The target is a DUF3630 family protein from Alteromonas.

Target sequence: MRSPCKPLDKRKLADRLVITGNKAVFTVPLPSDKHATTQFIEQFLQSTGTRLISSEWGADRFQAVLEQQSQRFYLHIEWLCEAMWLEYEHSTDDIENLVNTLTD

Starting antibody Fv, with heavy and light chains each numbered sequentially: VH: EVQLVESGGGLVQPGGSLRLSCAASGYTSSNQFNNWVRQAPGKGLEWMGWIREGGIEIIYADSVKGRFTFSLDTSKSTAYLQMNSLRAEDTAVYYCARSGSDGAFDYWGQGTLVTVSS VL: DIQMTQSPSSLSASVGDRVTITCKASQNVIRKVAWYQQKPGKAPKALIYSTDDLESGVPYRFSGSGSGTDFTLTISSLQPEDFATYYCQQSRYVPLTFGQGTKVEIK

Co-folded model of the target and the binder:
């Protein structure tokens, strides 16, 4: 029996991000496959109220373009770099402003 | 139960080198960061950086960048701290500590003392 | 770098006392604050993560509160085993940083 998908708690999201330079790095394990990645993205969208604009798969990477409050940002996963992070697409704002908005 | 055991501390002259080991035993699936933390005698705690469990994502605190190197040997469940160009102010107890998603350091080793003295 | 400033630096208390230790961050750390207990010659032990979540096996007399820049560790009824040094720690920003510590001594 499948359990219902639960939205990601914003409090738990705040716990899972560390600000380093101009990036917000996830401290959770990277999703292990395409299905786990899709589940993670769905939970992220639901918990933050963000909109998915586009996504792209590469051999060793995944990128989503997301939007909240008319600001676009990336969610990147690069498995060979052991990295998953957020950064603005075009804004020069401090990344902590994005994190604050997503975790409010 | 996760246990961490540091080793390799000792007395070393300024400008010298030393390698510390942090051997892990037990099970953990949720604590993916190996942190190094040091504590000078009678002083507080200083975070030195982390290495992620894959051994590729590494962050160094500015105070040790360029002089210290983190590495992992996953086949031995052991983290290493290579210290070069040691200075008297590096004298401290060195801890390894594991952290996970929430950033708290849930597991700590007993610490190993490094003394840098002429 | 985010400075974590604890108050007081030390205090004397009796068994059964309510003890409050504060920690102030130089910038907004939201709720990413942990508290540690350290006894002489021992490694620190985590008590609280995410401001107010108690670690497994930690007695309920320990509690945390706060948000943003101001955080508090409370021991509701001090026990003999609670005489130690306590540290707060933020994990929102790299580098991760600790407070300078608060020594709780027997009166």
């Amino acid at each position: 029996m499948r359990s219902p998908c639960k939205p990601l708690d914003k409090r738990k999201l705040a716990d899972r991000l560390v600000i380093t330079g101009n990036k917000a790095v996830f401290t959770v394990p990277l999703p292990s496959d395409k299905h786990a990645t899709t589940q993670f993205i769905e939970q992220f969208l639901q918990s933050t109220g963000t909109r998915l604009i586009s996504s792209e798969w590469g051999a060793d990477r995944f990128q989503a373009v997301l939007e909240q409050q008319s600001q676009r940002f990336y969610l990147h996963i690069e498995w060979l770099c052991e990295a998953m992070w957020l950064e603005y697409e075009h804004s020069t704002d401090d990344i902590e402003n994005l994190v604050n908005t997503l975790t409010d | 139960e996760v246990q961490l055991v540091e080793s390799g501390g000792g007395l070393v002259q300024p400008g010298g080198s030393l390698r510390l080991s942090c051997a892990a035993s037990g099970y953990t699936s949720s604590n993916q960061f190996n942190n190094w933390v040091r504590q000078a005698p009678g002083k507080g705690l200083e975070w030195m950086g982390w290495i992620r469990e894959g051994g590729i994502e590494i962050i160094y605190a500015d105070s040790v960048k360029g002089r210290f190197t983190f590495s992992l040997d996953t086949s031995k469940s052991t983290a290493y701290l290579q210290m070069n160009s040691l200075r008297a102010e590096d004298t401290a107890v060195y801890y390894c500590a594991r952290s996970g998603s929430d950033g708290a350091f849930d597991y700590w080793g007993q610490g190993t003392l490094v003394t840098v003295s002429s | 770098d985010i400075q974590m400033t604890q108050s007081p630096s030390s205090l004397s208390a009796s068994v059964g006392d309510r003890v409050t230790i504060t920690c102030k961050a130089s910038q907004n750390v939201i709720r990413k604050v942990a508290w540690y207990q350290q006894k002489p010659g021992k490694a620190p032990k985590a008590l609280i993560y995410s401001t107010d979540d108690l670690e497994s096996g930690v007695p309920y007399r320990f509690s945390g509160s706060g948000s943003g820049t101001d955080f508090t560790l409370t021991i509701s009824s001090l026990q003999p085993e609670d005489f130690a040094t306590y540290y707060c720690q933020q994990s929102r920003y790299v580098p991760l940083t600790f407070g300078q510590g608060t020594k709780v001594e027997i009166k």

All structures and binding outcomes described here are computed predictions, not measurements.

## Step 1: heavy 52

Heavy Arg52Ser, in CDR-H2, is expected to lower affinity for the target sharply. The arginine hydrogen-bonds to the backbone of target Phe26 and Val28 and lies against Glu82. With serine, the antibody can no longer be placed on the target with confidence. A long, positive side chain probably suits this site beside an acidic residue. The starting design remains the parent.

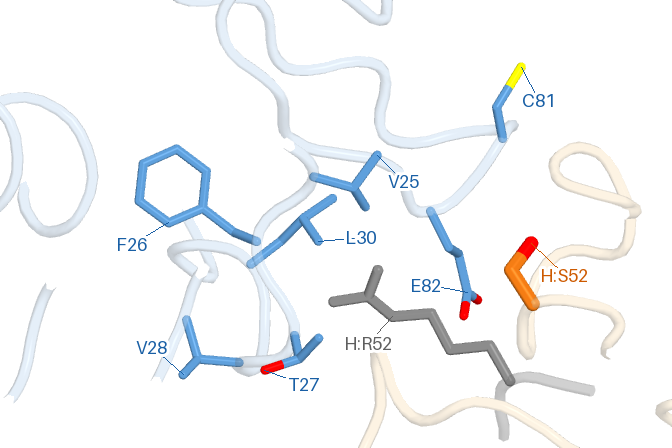
Heavy Arg52Ser near target Phe26, Val28 and Glu82, with the old side chain gray, the new one orange and target residues blue. Each close-up shows one of several predicted models, with close polar atoms joined by dashes; the text follows the consensus of the predictions, so the two can differ.

## Step 2: light 53

Where light Asp53Trp is made, predicted affinity is essentially preserved. This CDR-L2 aspartate forms a salt bridge with target Arg11, whereas tryptophan finds no stable contact. The bridge may be dispensable because neighboring light Asp52 also pairs with Arg11. The mutation is not kept.

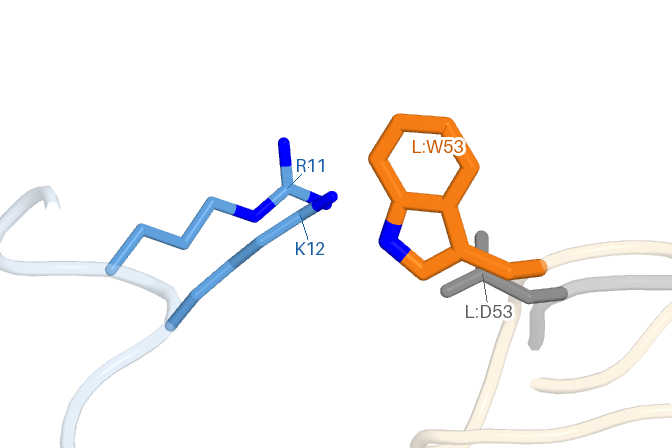
Light Asp53Trp beside target Arg11 and Lys12.

## Step 3: light 92

The predicted affinity conferred by light Arg92Tyr exceeds that of the parent. Both residues at this CDR-L3 position pack against target Ile19 and hydrogen-bond to it through the main chain. Arginine's bond to target Asn100 is lost, while light Tyr93 gains packing on target Glu96 and heavy Ser101 on target Thr27. An aromatic ring may suit the nonpolar Ile19 surface better than a charged group. This design becomes the parent.

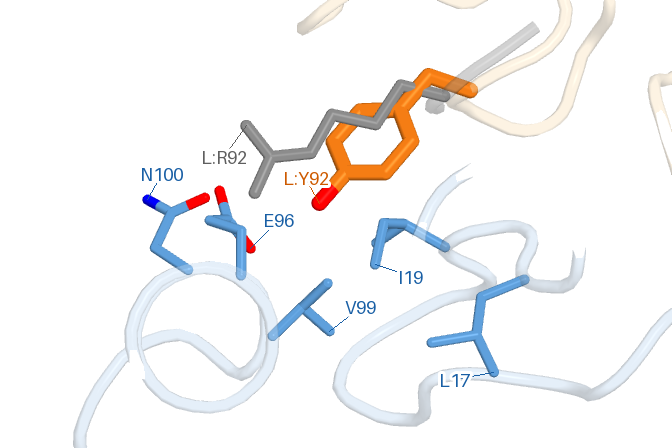
Light Arg92Tyr among target Ile19, Glu96, Val99 and Asn100.

## Step 4: heavy 33, 102 and 103

Heavy Phe33Tyr/Asp102Arg/Gly103Leu is expected to raise affinity. In CDR-H1, tyrosine rests on target Thr27 as phenylalanine does. In CDR-H3, position 102 trades a salt bridge with target Arg2 for packing on target Asp15, and Leu103 covers target Val18 and Thr27, where glycine has no lasting contact. Burying nonpolar surface and placing a positive charge near Asp15 could both help, but this step cannot separate the contributions. All three mutations are carried forward.

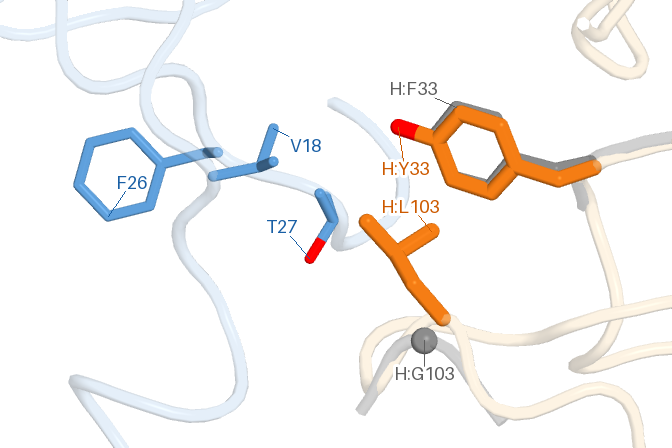
Heavy Phe33Tyr and Gly103Leu with target Val18, Phe26 and Thr27.

## Step 5: heavy 103

With heavy Leu103Val, predicted affinity slips. The shorter valine still touches target Thr27 but no longer reaches Val18. Nearby, heavy Ser101 loses its packing on target Thr27, and heavy Arg102 on target Asp15. The position appears to need enough length to reach Val18, so leucine stays.

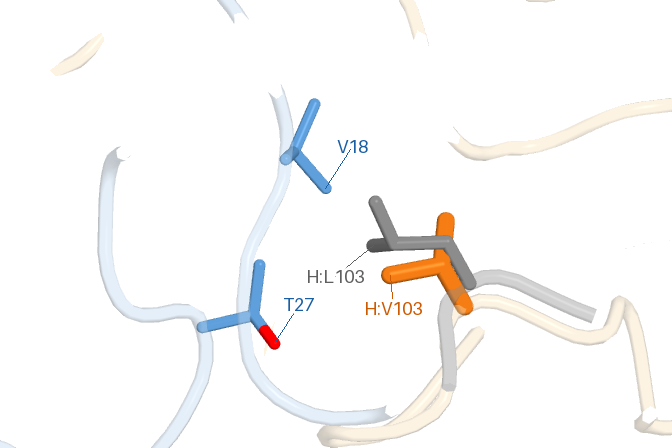
Heavy Leu103Val beside target Val18 and Thr27.

## Step 6: heavy 54

The computed affinity with heavy Gly54Met roughly equals that of the parent. Methionine keeps this CDR-H2 position's backbone hydrogen bond to target Glu82 and adds packing against it, while heavy Arg102 gains a salt bridge with target Asp15. The added contacts bring no evident benefit, and the parent is unchanged.

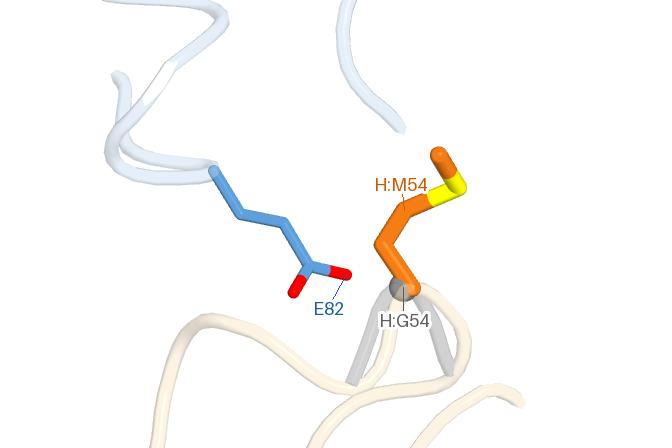
Heavy Gly54Met next to target Glu82.

## Step 7: light 93

Light Tyr93Arg is expected to increase affinity. The CDR-L3 tyrosine packs on target Ile19 and Glu96 and hydrogen-bonds to the latter. Arginine retains the Ile19 packing, forms salt bridges with target Asp94 and Glu96, and bonds to the backbone of target Gly21. Light Tyr92 also gains a hydrogen bond to target Asn100, although it leaves Val99 and CDR-H2 loses some contact with target Glu82. Charge complementarity with the acidic patch is the likely advantage. This design becomes the parent.

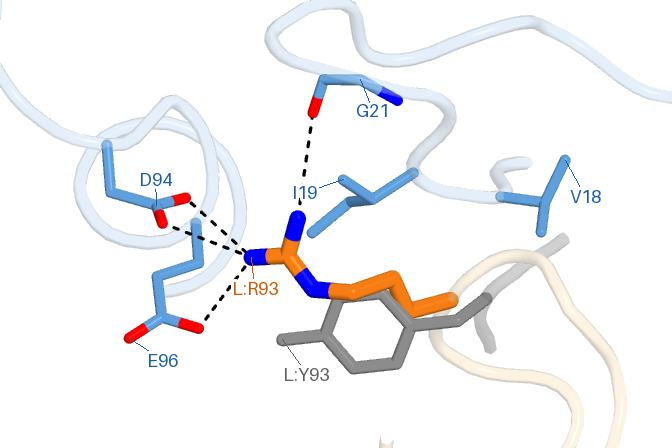
Light Tyr93Arg with target Ile19, Gly21, Asp94 and Glu96.

## Step 8: heavy 101

Where heavy Ser101Glu is made, modelled affinity holds steady. Like serine, glutamate packs on target Thr27 and hydrogen-bonds to it through the CDR-H3 backbone. It adds a salt bridge with target Arg16 and packing on Val28. The cost of removing water from the charged groups may offset the new pairing. Serine is retained.

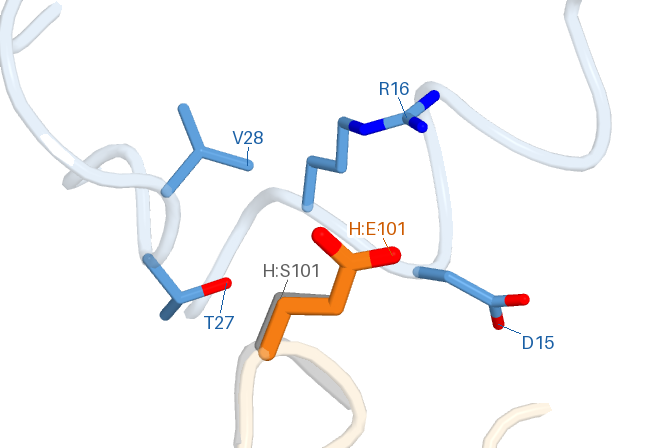
Heavy Ser101Glu near target Arg16, Thr27 and Val28.

## Step 9: heavy 59

The predicted affinity conferred by heavy Ile59Gln is on a par with the parent's. Either side chain only grazes target Thr20, which suggests that polarity matters little at this edge of CDR-H2. Heavy Ile56 regains a backbone hydrogen bond to target Glu82 without apparent effect. The mutation is set aside.

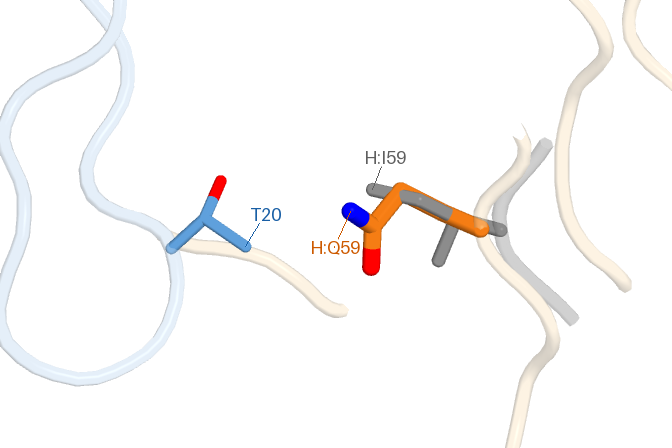
Heavy Ile59Gln beside target Thr20.

## Step 10: heavy 33

Heavy Tyr33Leu is expected to leave affinity intact. Tyrosine packs on target Thr27, while leucine makes only glancing contact. Small gains elsewhere may compensate, with heavy Arg52 bonding to the backbone of target Phe26 and heavy Ser101 packing on target Val28. The ring seems inessential, but the parent keeps it.

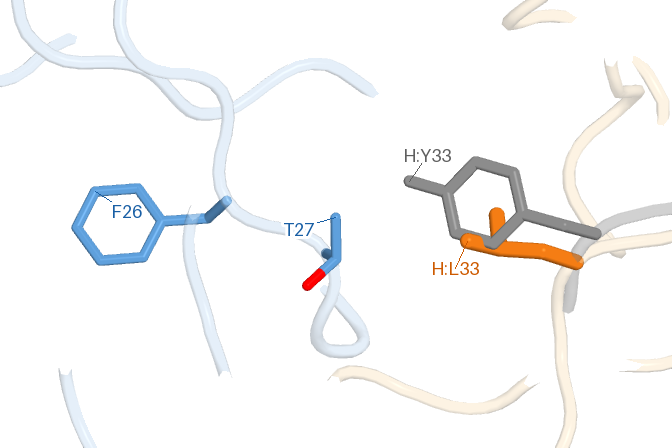
Heavy Tyr33Leu near target Phe26 and Thr27.

## Step 11: heavy 54

With heavy Gly54Arg, predicted affinity is about the same. Arginine lies against target Glu82 without forming a salt bridge, and glycine's backbone hydrogen bond to that residue disappears. Light Arg93 also loses its bond to target Gly21. An opposite charge nearby evidently does not guarantee an ion pair. Glycine stays.

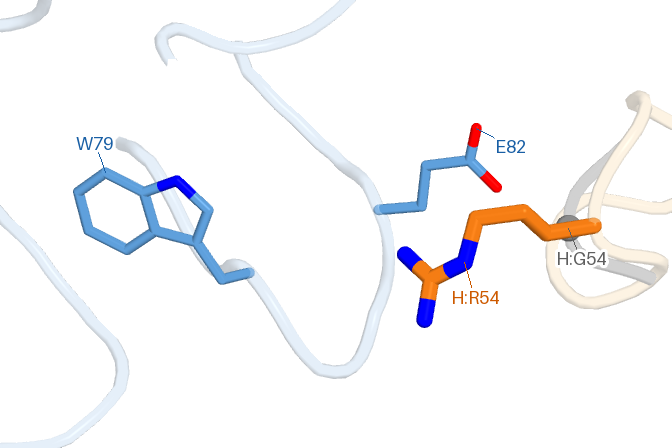
Heavy Gly54Arg with target Trp79 and Glu82.

## Step 12: heavy 101

The modelled affinity with heavy Ser101Thr is comparable to the parent's. Threonine preserves the backbone bond and packing at target Thr27 and adds contact with Val28, while heavy Arg52 also engages target Thr27. Serine, glutamate and threonine probably perform alike because the hydrogen bond they share comes from the main chain. The parent is unchanged.

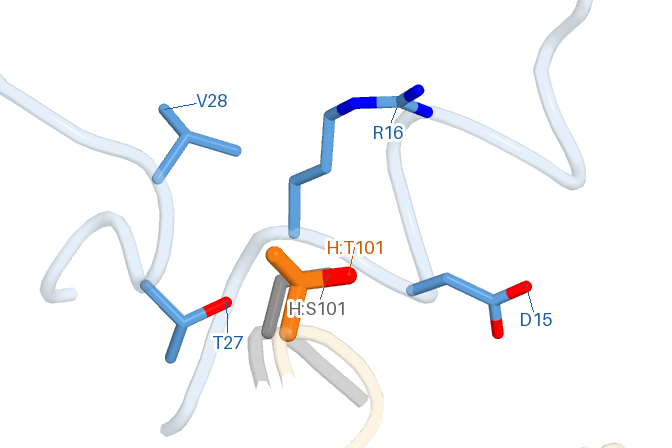
Heavy Ser101Thr near target Arg16, Thr27 and Val28.

## Step 13: light 94

Light Val94Leu is expected to have little effect on affinity. The main-chain hydrogen bond from CDR-L3 to target Ile19 persists, and the longer leucine packs on target Val18 and Thr20. Light Arg93, however, loses its salt bridge with target Asp94, so gain and loss may cancel. Valine is retained.

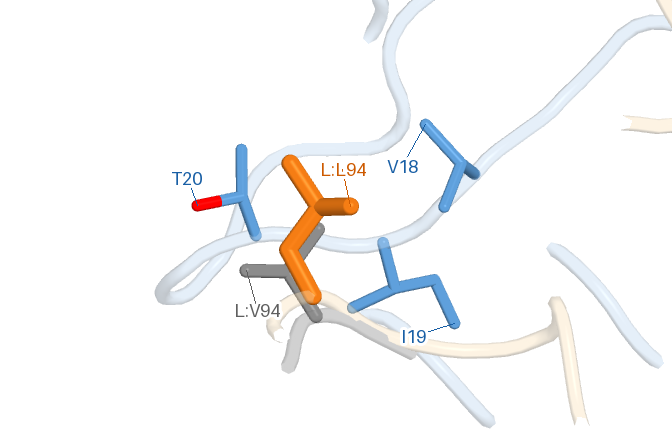
Light Val94Leu against target Val18, Ile19 and Thr20.

## Step 14: heavy 54 and 101, light 94

Where heavy Gly54Ser/Ser101Glu and light Val94Leu are combined, predicted affinity is preserved. Heavy Ser54 hydrogen-bonds to target Glu82 in place of glycine's backbone bond. As before, heavy Glu101 pairs with target Arg16, light Leu94 covers target Val18 and Thr20, and light Arg93 parts from target Asp94. Heavy Asn31 gains contacts with target Thr27 and Pro29. Changes at these individually tolerant positions do not add up to an improvement, and none is kept.

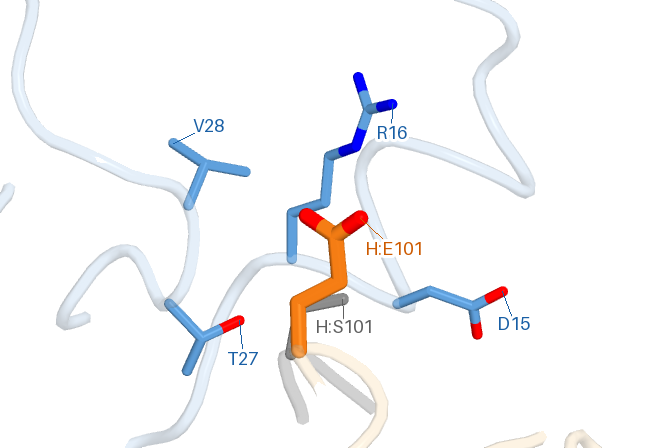
Heavy Ser101Glu, from the combined variant, near target Arg16, Thr27 and Val28.

## Step 15: heavy 102, light 50 and 91

The predicted affinity conferred by heavy Arg102Ser with light Ser50Thr/Ser91Glu falls far below the parent's. Heavy 102 no longer packs on target Asp15, and light 50, in CDR-L2, exchanges its hydrogen bond to Asp15 for a faint contact. Light Glu91, in CDR-L3, only brushes target Val18, much as serine does. Light Tyr92 and Arg93 also lose their bonds to target Asn100 and Gly21, respectively. Releasing Asp15 and bringing a charge near nonpolar Val18 are both plausible causes, but no single mutation can be blamed. The parent stands.

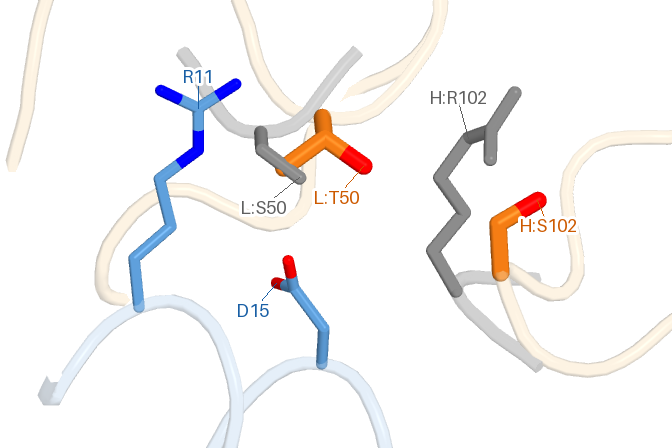
Heavy Arg102Ser and light Ser50Thr with target Arg11 and Asp15.

## Step 16: heavy 103

Heavy Leu103Trp is expected to leave affinity largely intact. Tryptophan covers target Val18 and Thr27 as leucine does, extends to Arg16 and Val25, and hydrogen-bonds to the Arg16 backbone. The antibody shifts on the target. Heavy Trp50 gains packing, but heavy Arg52 loses its bond to target Val28, and light Asp52 its bridge to target Arg11. Reaching Val18 again seems to be what counts, with further bulk only exchanging contacts. Leucine stays.

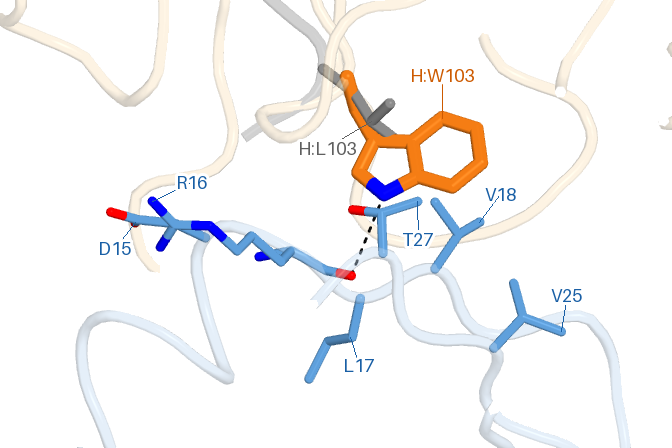
Heavy Leu103Trp among target Arg16, Val18, Val25 and Thr27.

## Step 17: heavy 52 and 101, light 29

With heavy Arg52Lys/Ser101Glu and light Val29Ile, computed affinity is maintained. Heavy Lys52 lacks arginine's bond to the target Val28 backbone and sits loosely near Val28, Leu30 and Glu82. Heavy Glu101 again pairs with target Arg16, and light 29, in CDR-L1, makes no persistent contact with either side chain. Set against step 1, this suggests that length and positive charge at heavy 52 matter more than a particular hydrogen bond, although the other mutations could mask a loss. The parent is retained.

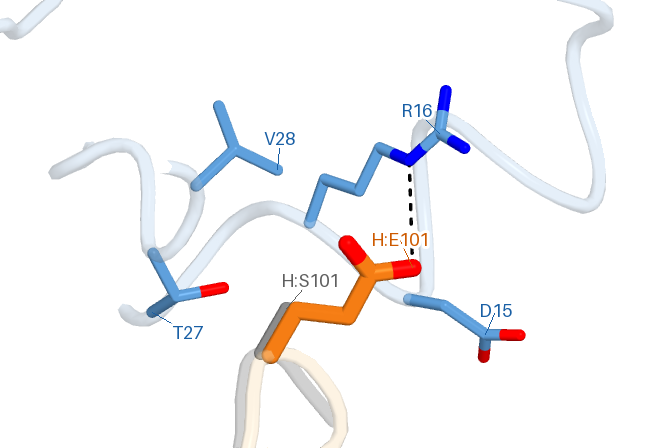
Heavy Ser101Glu, from this three-mutation variant, near target Arg16, Thr27 and Val28.

## Step 18: light 32

The predicted affinity conferred by light Lys32Val trails the parent's by a wide margin. This CDR-L1 lysine hydrogen-bonds to the backbone of target Ala14 and Leu17, where a helix gives way to a strand. Valine merely packs on Ala14, and light Arg93 loses its bond to target Gly21. The lysine's amino group probably anchors the loop on backbone carbonyls, which a short nonpolar side chain cannot do. The mutation is discarded.

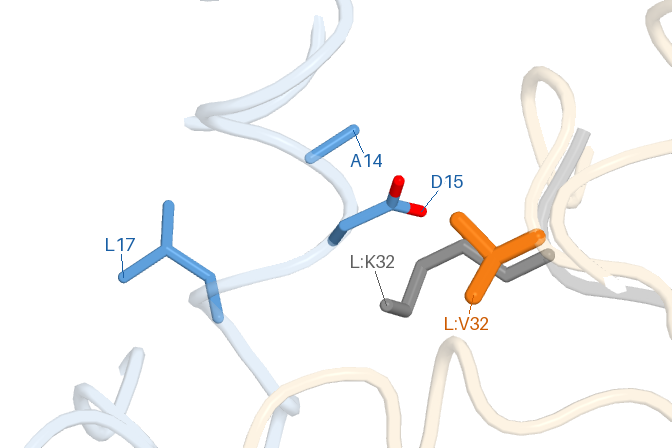
Light Lys32Val near target Ala14, Asp15 and Leu17.

## Final design

The best design overall is that of step 7, carrying heavy Phe33Tyr/Asp102Arg/Gly103Leu and light Arg92Tyr/Tyr93Arg. Its interface is confidently modelled, and its predicted affinity is far above that of the starting design.

Final sequences: VH: EVQLVESGGGLVQPGGSLRLSCAASGYTSSNQYNNWVRQAPGKGLEWMGWIREGGIEIIYADSVKGRFTFSLDTSKSTAYLQMNSLRAEDTAVYYCARSGSRLAFDYWGQGTLVTVSS VL: DIQMTQSPSSLSASVGDRVTITCKASQNVIRKVAWYQQKPGKAPKALIYSTDDLESGVPYRFSGSGSGTDFTLTISSLQPEDFATYYCQQSYRVPLTFGQGTKVEIK

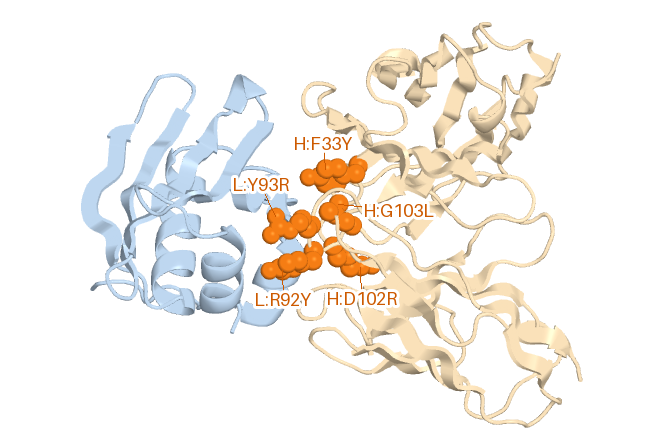
The final complex, with the target pale blue, the antibody pale orange and side chains that differ from the start as orange spheres.

## What the target favors

The predictions favor long, positive side chains at several anchor points. These are lysine at light 32 for the backbone of target Ala14 and Leu17, arginine at light 93 for target Asp94 and Glu96, and arginine, or possibly lysine, at heavy 52 between target Val28 and Glu82. On the target's strand, they favor tyrosine at light 92 against Ile19, held alongside main-chain bonds from light 92 and 94, and a hydrophobic residue at heavy 103 large enough to reach Val18. Heavy Arg102 and light Ser50 appear worth keeping around target Asp15, though neither is tested alone.

Heavy 33, 54, 59 and 101 and light 53 and 94 tolerate the substitutions tried, but extra contacts there bring no predicted gain. The changes to avoid are short side chains at heavy 52, heavy 103 or light 32, and stripping target Asp15 of its partners while placing an acid at light 91.